User: The target is regulatory protein RecX: MEPGRPRRRATRRQKELRSSSDPGPGAYDVGLRLLAIRPHSTAELRRKLARRGLAADDVQAALARLRERGYLDDAAYARALVRRRAESRGARAIGAELFAKGIGREVAGVALAGLDREAELEAAERLVRRFGRGLAGNELLQSVGPKLLRRGFAPHLVREACRRATASQP

The starting antibody Fv, numbered sequentially along each chain, is: VH: EVQLVQSGAEVKKPGASVKVSCKASGYDFEVFFVHWVRQAPGQGLEWIGGILPLADYIVYRRKFQGRVTMTADTSTSTVYMELSSLRSEDTAVYYCAREGYKQGLVVWGQGTLVTVSS VL: DVQVTQSPSSLSASVGDRVTITCRSSQSAKDLDGINLLSWYLHKPGKAPQLLIYEASIRFSGVPDRFSGSGSGTDFTLTISSLQPEDFATYYCMQQHGDWLTFGQGTKVEIK

Predicted starting complex, target first:
Amino acid sequence: MEPGRPRRRATRRQKELRSSSDPGPGAYDVGLRLLAIRPHSTAELRRKLARRGLAADDVQAALARLRERGYLDDAAYARALVRRRAESRGARAIGAELFAKGIGREVAGVALAGLDREAELEAAERLVRRFGRGLAGNELLQSVGPKLLRRGFAPHLVREACRRATASQP
Amino acid sequence: EVQLVQSGAEVKKPGASVKVSCKASGYDFEVFFVHWVRQAPGQGLEWIGGILPLADYIVYRRKFQGRVTMTADTSTSTVYMELSSLRSEDTAVYYCAREGYKQGLVVWGQGTLVTVSS
Amino acid sequence: DVQVTQSPSSLSASVGDRVTITCRSSQSAKDLDGINLLSWYLHKPGKAPQLLIYEASIRFSGVPDRFSGSGSGTDFTLTISSLQPEDFATYYCMQQHGDWLTFGQGTKVEIK
Repeated sequence: MEPGRPRRRATRRQKELRSSSDPGPGAYDVGLRLLAIRPHSTAELRRKLARRGLAADDVQAALARLRERGYLDDAAYARALVRRRAESRGARAIGAELFAKGIGREVAGVALAGLDREAELEAAERLVRRFGRGLAGNELLQSVGPKLLRRGFAPHLVREACRRATASQP
Repeated sequence: EVQLVQSGAEVKKPGASVKVSCKASGYDFEVFFVHWVRQAPGQGLEWIGGILPLADYIVYRRKFQGRVTMTADTSTSTVYMELSSLRSEDTAVYYCAREGYKQGLVVWGQGTLVTVSS
Repeated sequence: DVQVTQSPSSLSASVGDRVTITCRSSQSAKDLDGINLLSWYLHKPGKAPQLLIYEASIRFSGVPDRFSGSGSGTDFTLTISSLQPEDFATYYCMQQHGDWLTFGQGTKVEIK
């Protein structure tokens, strides 16, 4: 091996071998590029690959390969989504979102098991304080209840969060 | 398995009232908004208002404030919409629809035709 | 007072065509978490409306892949990549802002 030999730049001929007749990157390479931008669920990535006109068999093979290599992982996706939403949403809403992303019931159930009830209640209480400043009792529940229910908190958590927020006011 | 089943068609005279029912099944009735949306002949979809049974919390579109009353009966899992002082322009198909978790209106009733004519 | 305007009001197309419908709002559809509370519906005479797309871009369960949504903030697009015979209908966008819902005026997609 001869040391010091400079690397050659790509010639004009090499650049032209990538002519306009090139069919473009295959399903695996497109999938890698999309995953490099952000995580995707399998269902989300499948949709994006299919929309680019890639054949269904090629898409399925690419998804299997991406999963085998660890770049595509629905369980990890689900856990990350749970962590991201836990500060502002209850388990019911997070579960609905996981289902909408194509995460199966078993995988979603495991990811949601990471939410403990006290942490969920603390998230609800933070939202009650944010949305219900200066309110107490039934007026507080009527004002913030709809907002918390829309975020997927169970009714008993909503009532308890309102009770805690009222009790801790100076 | 979530279903919203509405009461049958109604024919009313101007000045009367109509009360349309929407019986819910297959979900936790108290925790979702149910909205009412209508479509008059040749017109688009028009939101009337919504009710959240748990908090007995109700929102009416300003246009209907004073003429519409929404109620919920938890024992029968049924939402009602009553529209009073009916006019011919209130002729429409009235839909109830359940809100999802930031998903918009996920489940719709079959619709109830209300005809207001002299 | 959120105003939601669709364009066009109607269009004629053939089976296989790509159809694009726009929805513009006077106020951002983003909630406090940055989620676009904008949904798309299909409505045929004599049937209840059907949810197609929610959160601007997420297909509802059972909706064919040819339907896609895009956009953010105040400007949104529904695209039908290859129009099918069953897709001739009126399409609505709807924005949720707080407790209030606002529909666009609708876009009628007719056979050419």

Model: All structures and outcomes here are computed rather than measured, and real binding may differ.

User: In round one, how would binding shift with heavy F33D and light L32F?

Model: The start has no reliable pose, so the old residues' partners are unknown. Binding is predicted to weaken. The variant cannot be placed reliably either, and the start remains the running best.

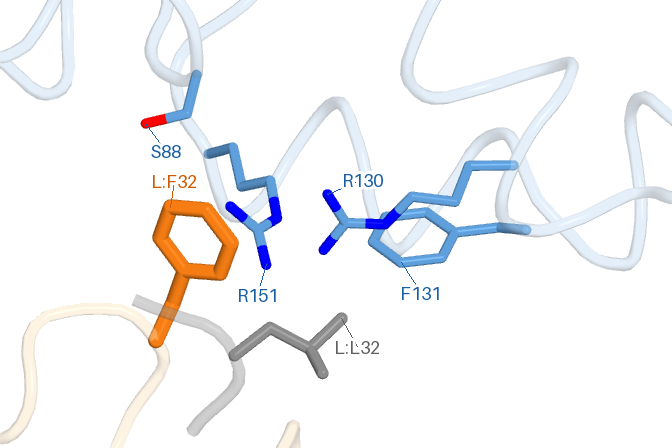
Light L32F near target R130, F131 and R151, with the old side chain gray, the new one orange and target residues blue. The close-ups each come from a single predicted structure, whose polar contacts are dashed; only those that persist from model to model count as bonds in the text.

User: Does heavy F33L with light I35L/D99G compromise binding relative to the running best?

Model: Yes, according to the prediction. With both poses uncertain, no contact explains why.

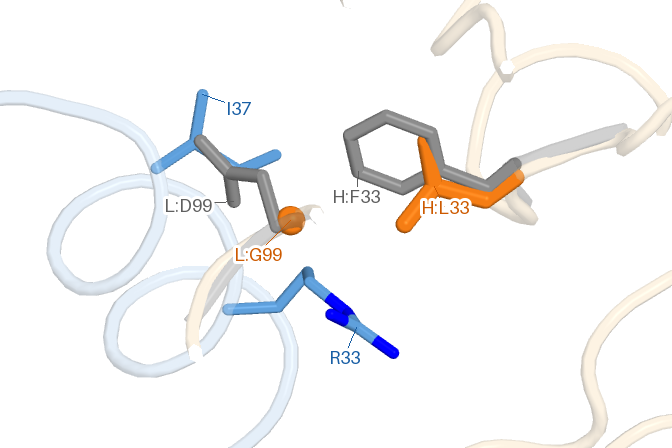
Heavy F33L and light D99G with target R33 and I37, the old binder overlaid on the new pose.

User: With heavy Y101V and light G98V, one in each CDR3, would the binder hold on more firmly?

Model: No, it is expected to hold less firmly. Its position stays unresolved, and neither valine can be singled out.

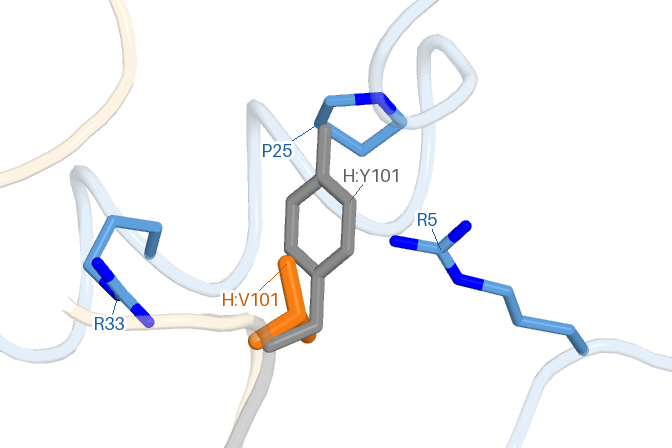
Heavy Y101V with target R5, P25 and R33, the old binder overlaid on the new pose.

User: Is heavy F33V/L52M/Y101E, spanning all three heavy CDRs, a gain or a loss?

Model: A predicted loss, again without a pose dependable enough to suggest a cause.

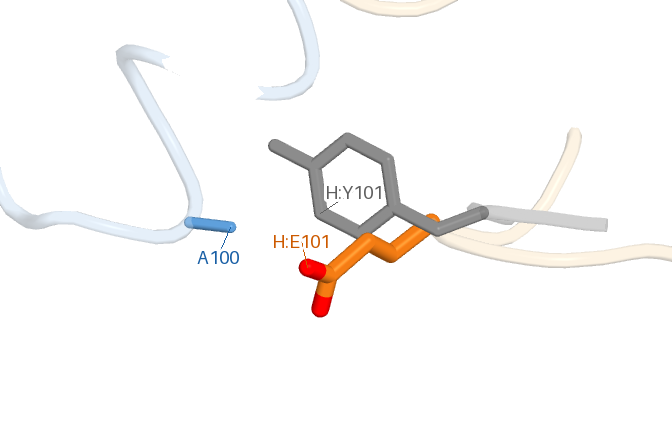
Heavy Y101E with target A100, the old binder overlaid on the new pose.

User: Is heavy L52I with light L32I/R59G an upgrade or a downgrade?

Model: A downgrade, as modelled. Two leucines change shape and CDR-L2 loses a charge, but no contacts can be assigned. The start is still the running best.

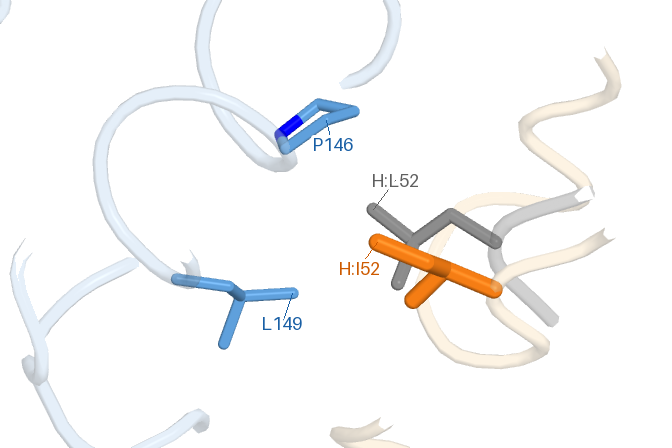
Heavy L52I beside target P146 and L149.

User: In round six, how would binding shift if the binder took on heavy Y57K?

Model: This CDR-H2 tyrosine has no assignable partners. Binding is predicted to strengthen greatly, and the variant becomes the running best.

The binder now has a defined pose, in which heavy K57 lies against target Q142 and hydrogen bonds to its backbone. A slender, flexible lysine may reach that helix where a bulky ring fits poorly. As the only change, it accounts for the gain.

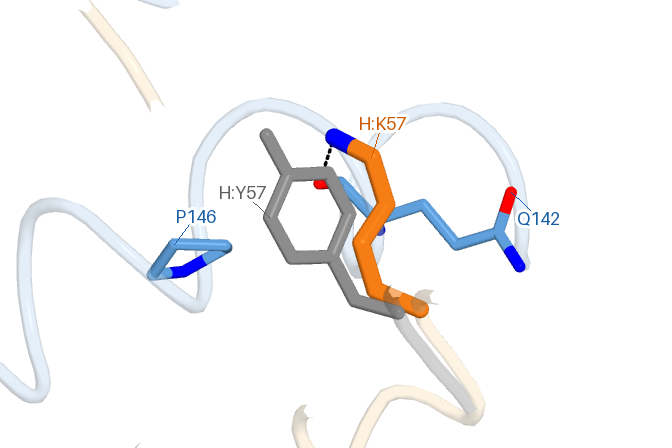
Heavy Y57K beside target Q142 and P146.

User: Does heavy F33P with light D33L compromise binding?

Model: In the running best, heavy F33 rests against target P146 and R150, while light D33 forms salt bridges with target R130 and R151. Yes, predicted binding suffers severely, and the pair is dropped.

The pose becomes uncertain. Proline removes an aromatic surface and constrains the loop, while leucine cannot pair with arginine's charge. Either could be responsible.

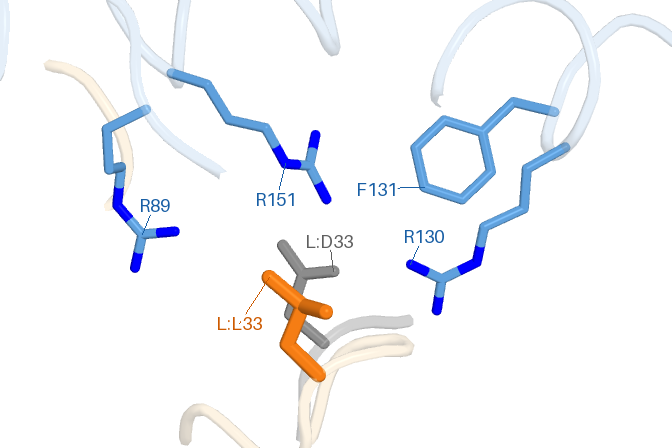
Light D33L with target R130, F131 and R151, the variant overlaid on the earlier pose.

User: Would heavy Y101W alone give a firmer hold?

Model: Heavy Y101, in CDR-H3, nestles among target R92, A93, A96, R150 and G152. No, the computed hold is far weaker, so tyrosine stays.

Of those partners, tryptophan keeps only R92, adding a hydrogen bond to the target's L149 backbone. Heavy L54 picks up target R159, but heavy D28 loses its salt bridge to target R92, and heavy K102 parts from target R151. The larger ring probably cannot fit the tyrosine's niche and shifts its neighbours.

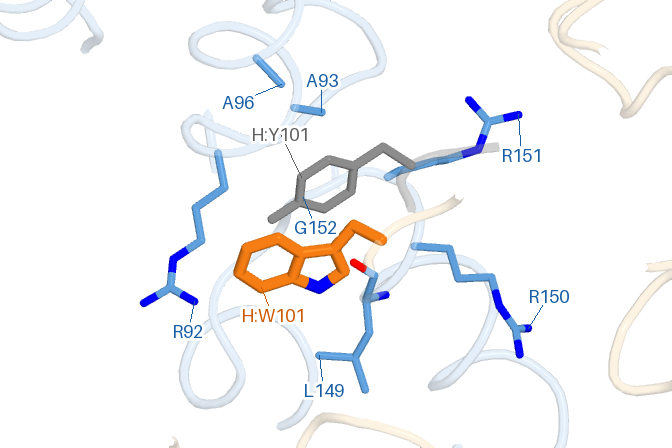
Heavy Y101W among target R92, A93, A96, L149, R150 and G152.

User: Is heavy Y101D with light Q96W a gain or a loss?

Model: Heavy Y101 fills that same niche, and light Q96 only grazes target R150. The prediction is a large loss, and neither change is kept.

No trustworthy pose emerges. Aspartate may leave the niche underfilled, or tryptophan may crowd target R150; this round cannot separate the two.

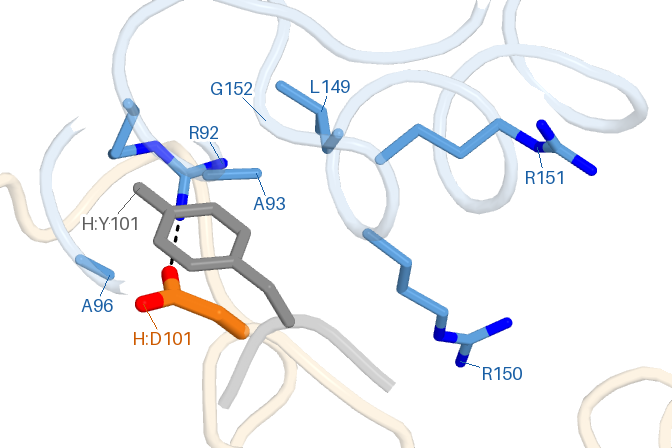
Heavy Y101D among target R92, A93, A96, R150 and G152.

User: Is heavy K102D with light L32Q an upgrade or a downgrade?

Model: Heavy K102 leans on target R151, its positive charge close to both that arginine and target R89. Light L32 touches target F131, and its backbone hydrogen bonds to target R130. The pair is a predicted upgrade and joins heavy Y57K in the running best.

Heavy D102 forms salt bridges with target R89, K147 and R151, plus a backbone-to-backbone hydrogen bond with target R150. Light Q32 keeps the F131 contact but loses the hydrogen bond. Light D31 and E55 gain salt bridges to target R151 and R89 respectively, and light D33 reaches target F131. Meanwhile, heavy F33 leaves target P146 and heavy A55 loosens from target Q142. Turning repulsion into attraction is a plausible reason for the gain, though neither change is tested alone.

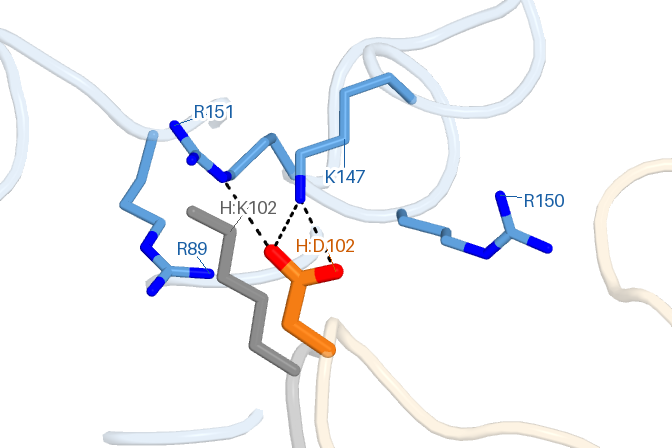
Heavy K102D with target R89, K147, R150 and R151.

User: How would binding shift with heavy D28W and light D33Y?

Model: Heavy D28 pairs with target R92. Light D33 pairs with target R130 and R151 and touches F131. Binding is expected to weaken sharply, so both aspartates stay.

The variant has no dependable placement. Replacing two acids with bulky neutral rings probably sacrifices attraction to this arginine-rich surface, though each one's share is unknown.

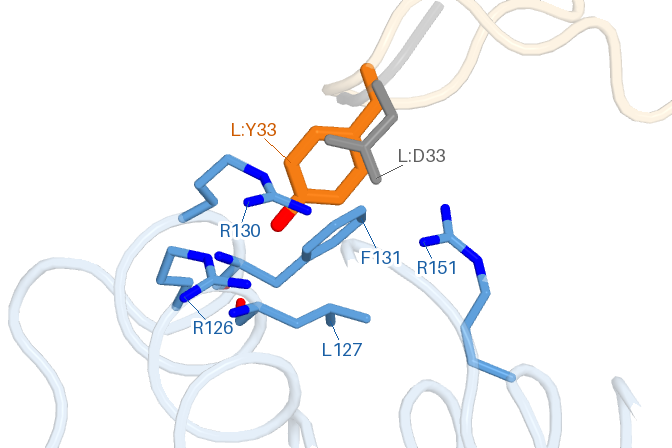
Light D33Y with target R130, F131 and R151, the variant overlaid on the earlier pose.

User: Does heavy L54F/Y101F with light D99N compromise binding?

Model: Heavy L54 touches target P155, heavy Y101 occupies its niche, and light D99 forms a salt bridge with target R150. Yes, modelled binding weakens, and the running best stands.

Heavy F54 spreads across target L141, L149, P155, V158 and R159, and heavy F101 keeps all the tyrosine's partners. Heavy F33 regains target P146, and heavy A55 its hydrogen bond to target Q142. However, light N99 offers target R150 only a hydrogen bond, light D33 leaves target F131, and light framework D65 loses its salt bridge to target R51. The lost charge pairs may outweigh the added packing, although either phenylalanine could also carry a cost.

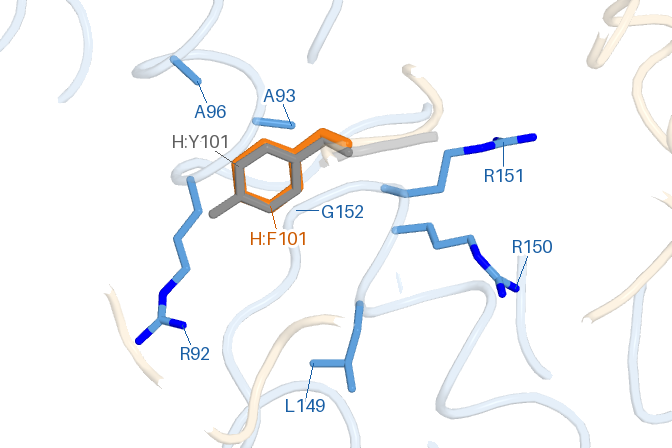
Heavy Y101F among target R92, A93, A96, R150 and G152.

User: Would the binder hold more firmly with heavy F32Y/K57I and light Q96E?

Model: Heavy F32 has no consistent partner, heavy K57 hydrogen bonds to the target's Q142 backbone, and light Q96 brushes target R150. No, the predicted hold is much weaker, and the set is discarded.

The pose is unresolved. Isoleucine's side chain cannot make lysine's hydrogen bond, an explanation that fits round six, but the other changes may contribute.

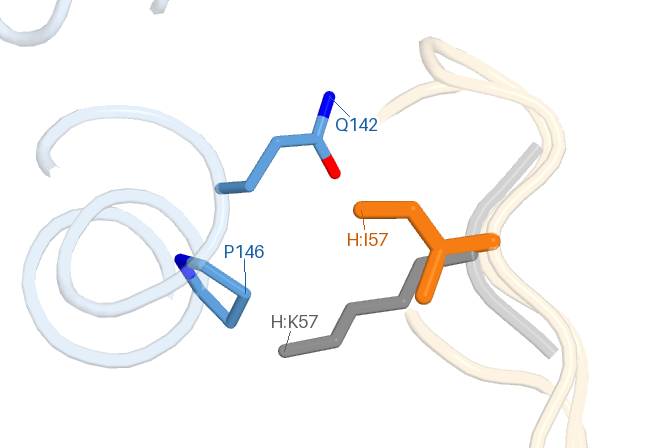
Heavy K57I with target Q142 and P146, the variant overlaid on the earlier pose.

User: Is heavy L52I/E99M a gain or a loss?

Model: Heavy L52 sits against target P146 and L149, and heavy E99 forms a salt bridge with target R150. It is a large computed loss and is not carried forward.

Heavy I52 keeps only P146, and heavy M99 scarcely reaches R150. Heavy F33 also loses target R150 and light D33 loses target F131, although heavy A55 gains target P146. Removing a charge partner from R150 seems a likely cause, perhaps compounded by isoleucine's different branching.

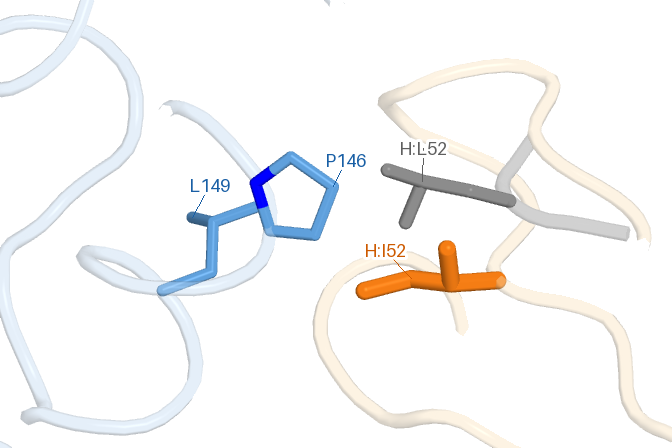
Heavy L52I beside target P146 and L149.

User: Is heavy V31T/A55L with light I58N an upgrade or a downgrade?

Model: Heavy V31 touches target L149 and P155, heavy A55 just skims target Q142, and light I58 has no lasting target contact. The set is a predicted upgrade and becomes the running best.

Heavy L55 covers target L141, G145 and P146, and its backbone hydrogen bonds to target Q142. Heavy T31 keeps the valine's partners, and light N58 still has none. Heavy F33 regains target P146, while heavy D102 loses its salt bridge to target R89. Leucine's longer reach onto a nonpolar helix face may explain the gain, but the three changes are only tested together.

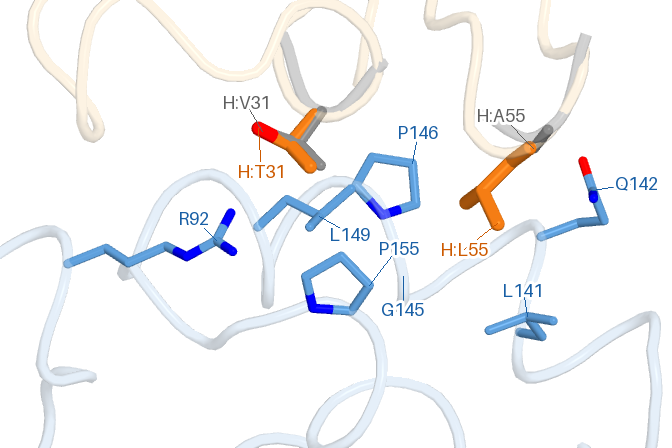
Heavy V31T/A55L with target L141, Q142, G145, P146, L149 and P155.

User: Which design ranks best overall?

Model: The one carrying heavy V31T/A55L/Y57K/K102D and light L32Q/I58N. It has a confidently modelled interface and is predicted to bind far better than the start.

Its sequence is: VH: EVQLVQSGAEVKKPGASVKVSCKASGYDFETFFVHWVRQAPGQGLEWIGGILPLLDKIVYRRKFQGRVTMTADTSTSTVYMELSSLRSEDTAVYYCAREGYDQGLVVWGQGTLVTVSS VL: DVQVTQSPSSLSASVGDRVTITCRSSQSAKDQDGINLLSWYLHKPGKAPQLLIYEASNRFSGVPDRFSGSGSGTDFTLTISSLQPEDFATYYCMQQHGDWLTFGQGTKVEIK

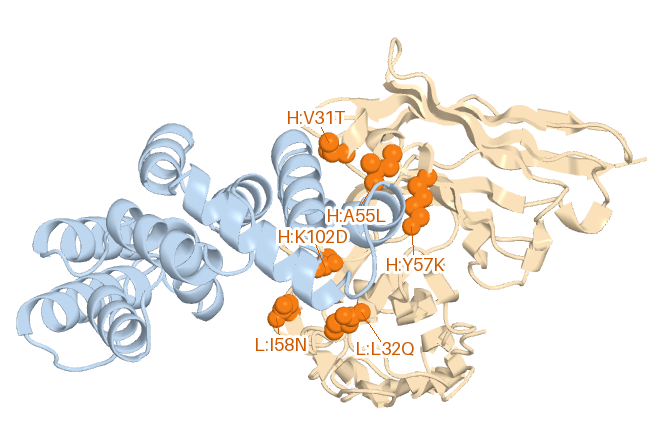
The whole final complex, with the target pale blue, the binder pale orange and side chains that differ from the start as orange spheres.

User: What does this target want from a binder?

Model: The predictions favor acidic side chains facing its basic surface. Heavy E99 and light D99 pair with target R150, heavy D102 and light D31 with target K147 and R151, and light D33 with target R130 and R151. Heavy D28, light E55 and light D65 meet target R92, R89 and R51 respectively.

They also favor well-fitted packing: heavy F33 and the leucines at heavy 52, 54 and 55 across target L141, P146, L149 and P155, and a tyrosine-sized ring at heavy 101 beside target A93 and A96. Light CDR1 rests on target F131, and heavy 57 does best with lysine, which can donate a hydrogen bond to the target's Q142 backbone.

The predictions argue most directly against tryptophan at heavy 101 and tyrosine at heavy 57. Combined changes also suggest avoiding a positive charge at heavy 102 and neutral replacements for the salt-bridging acids, even when packing increases elsewhere.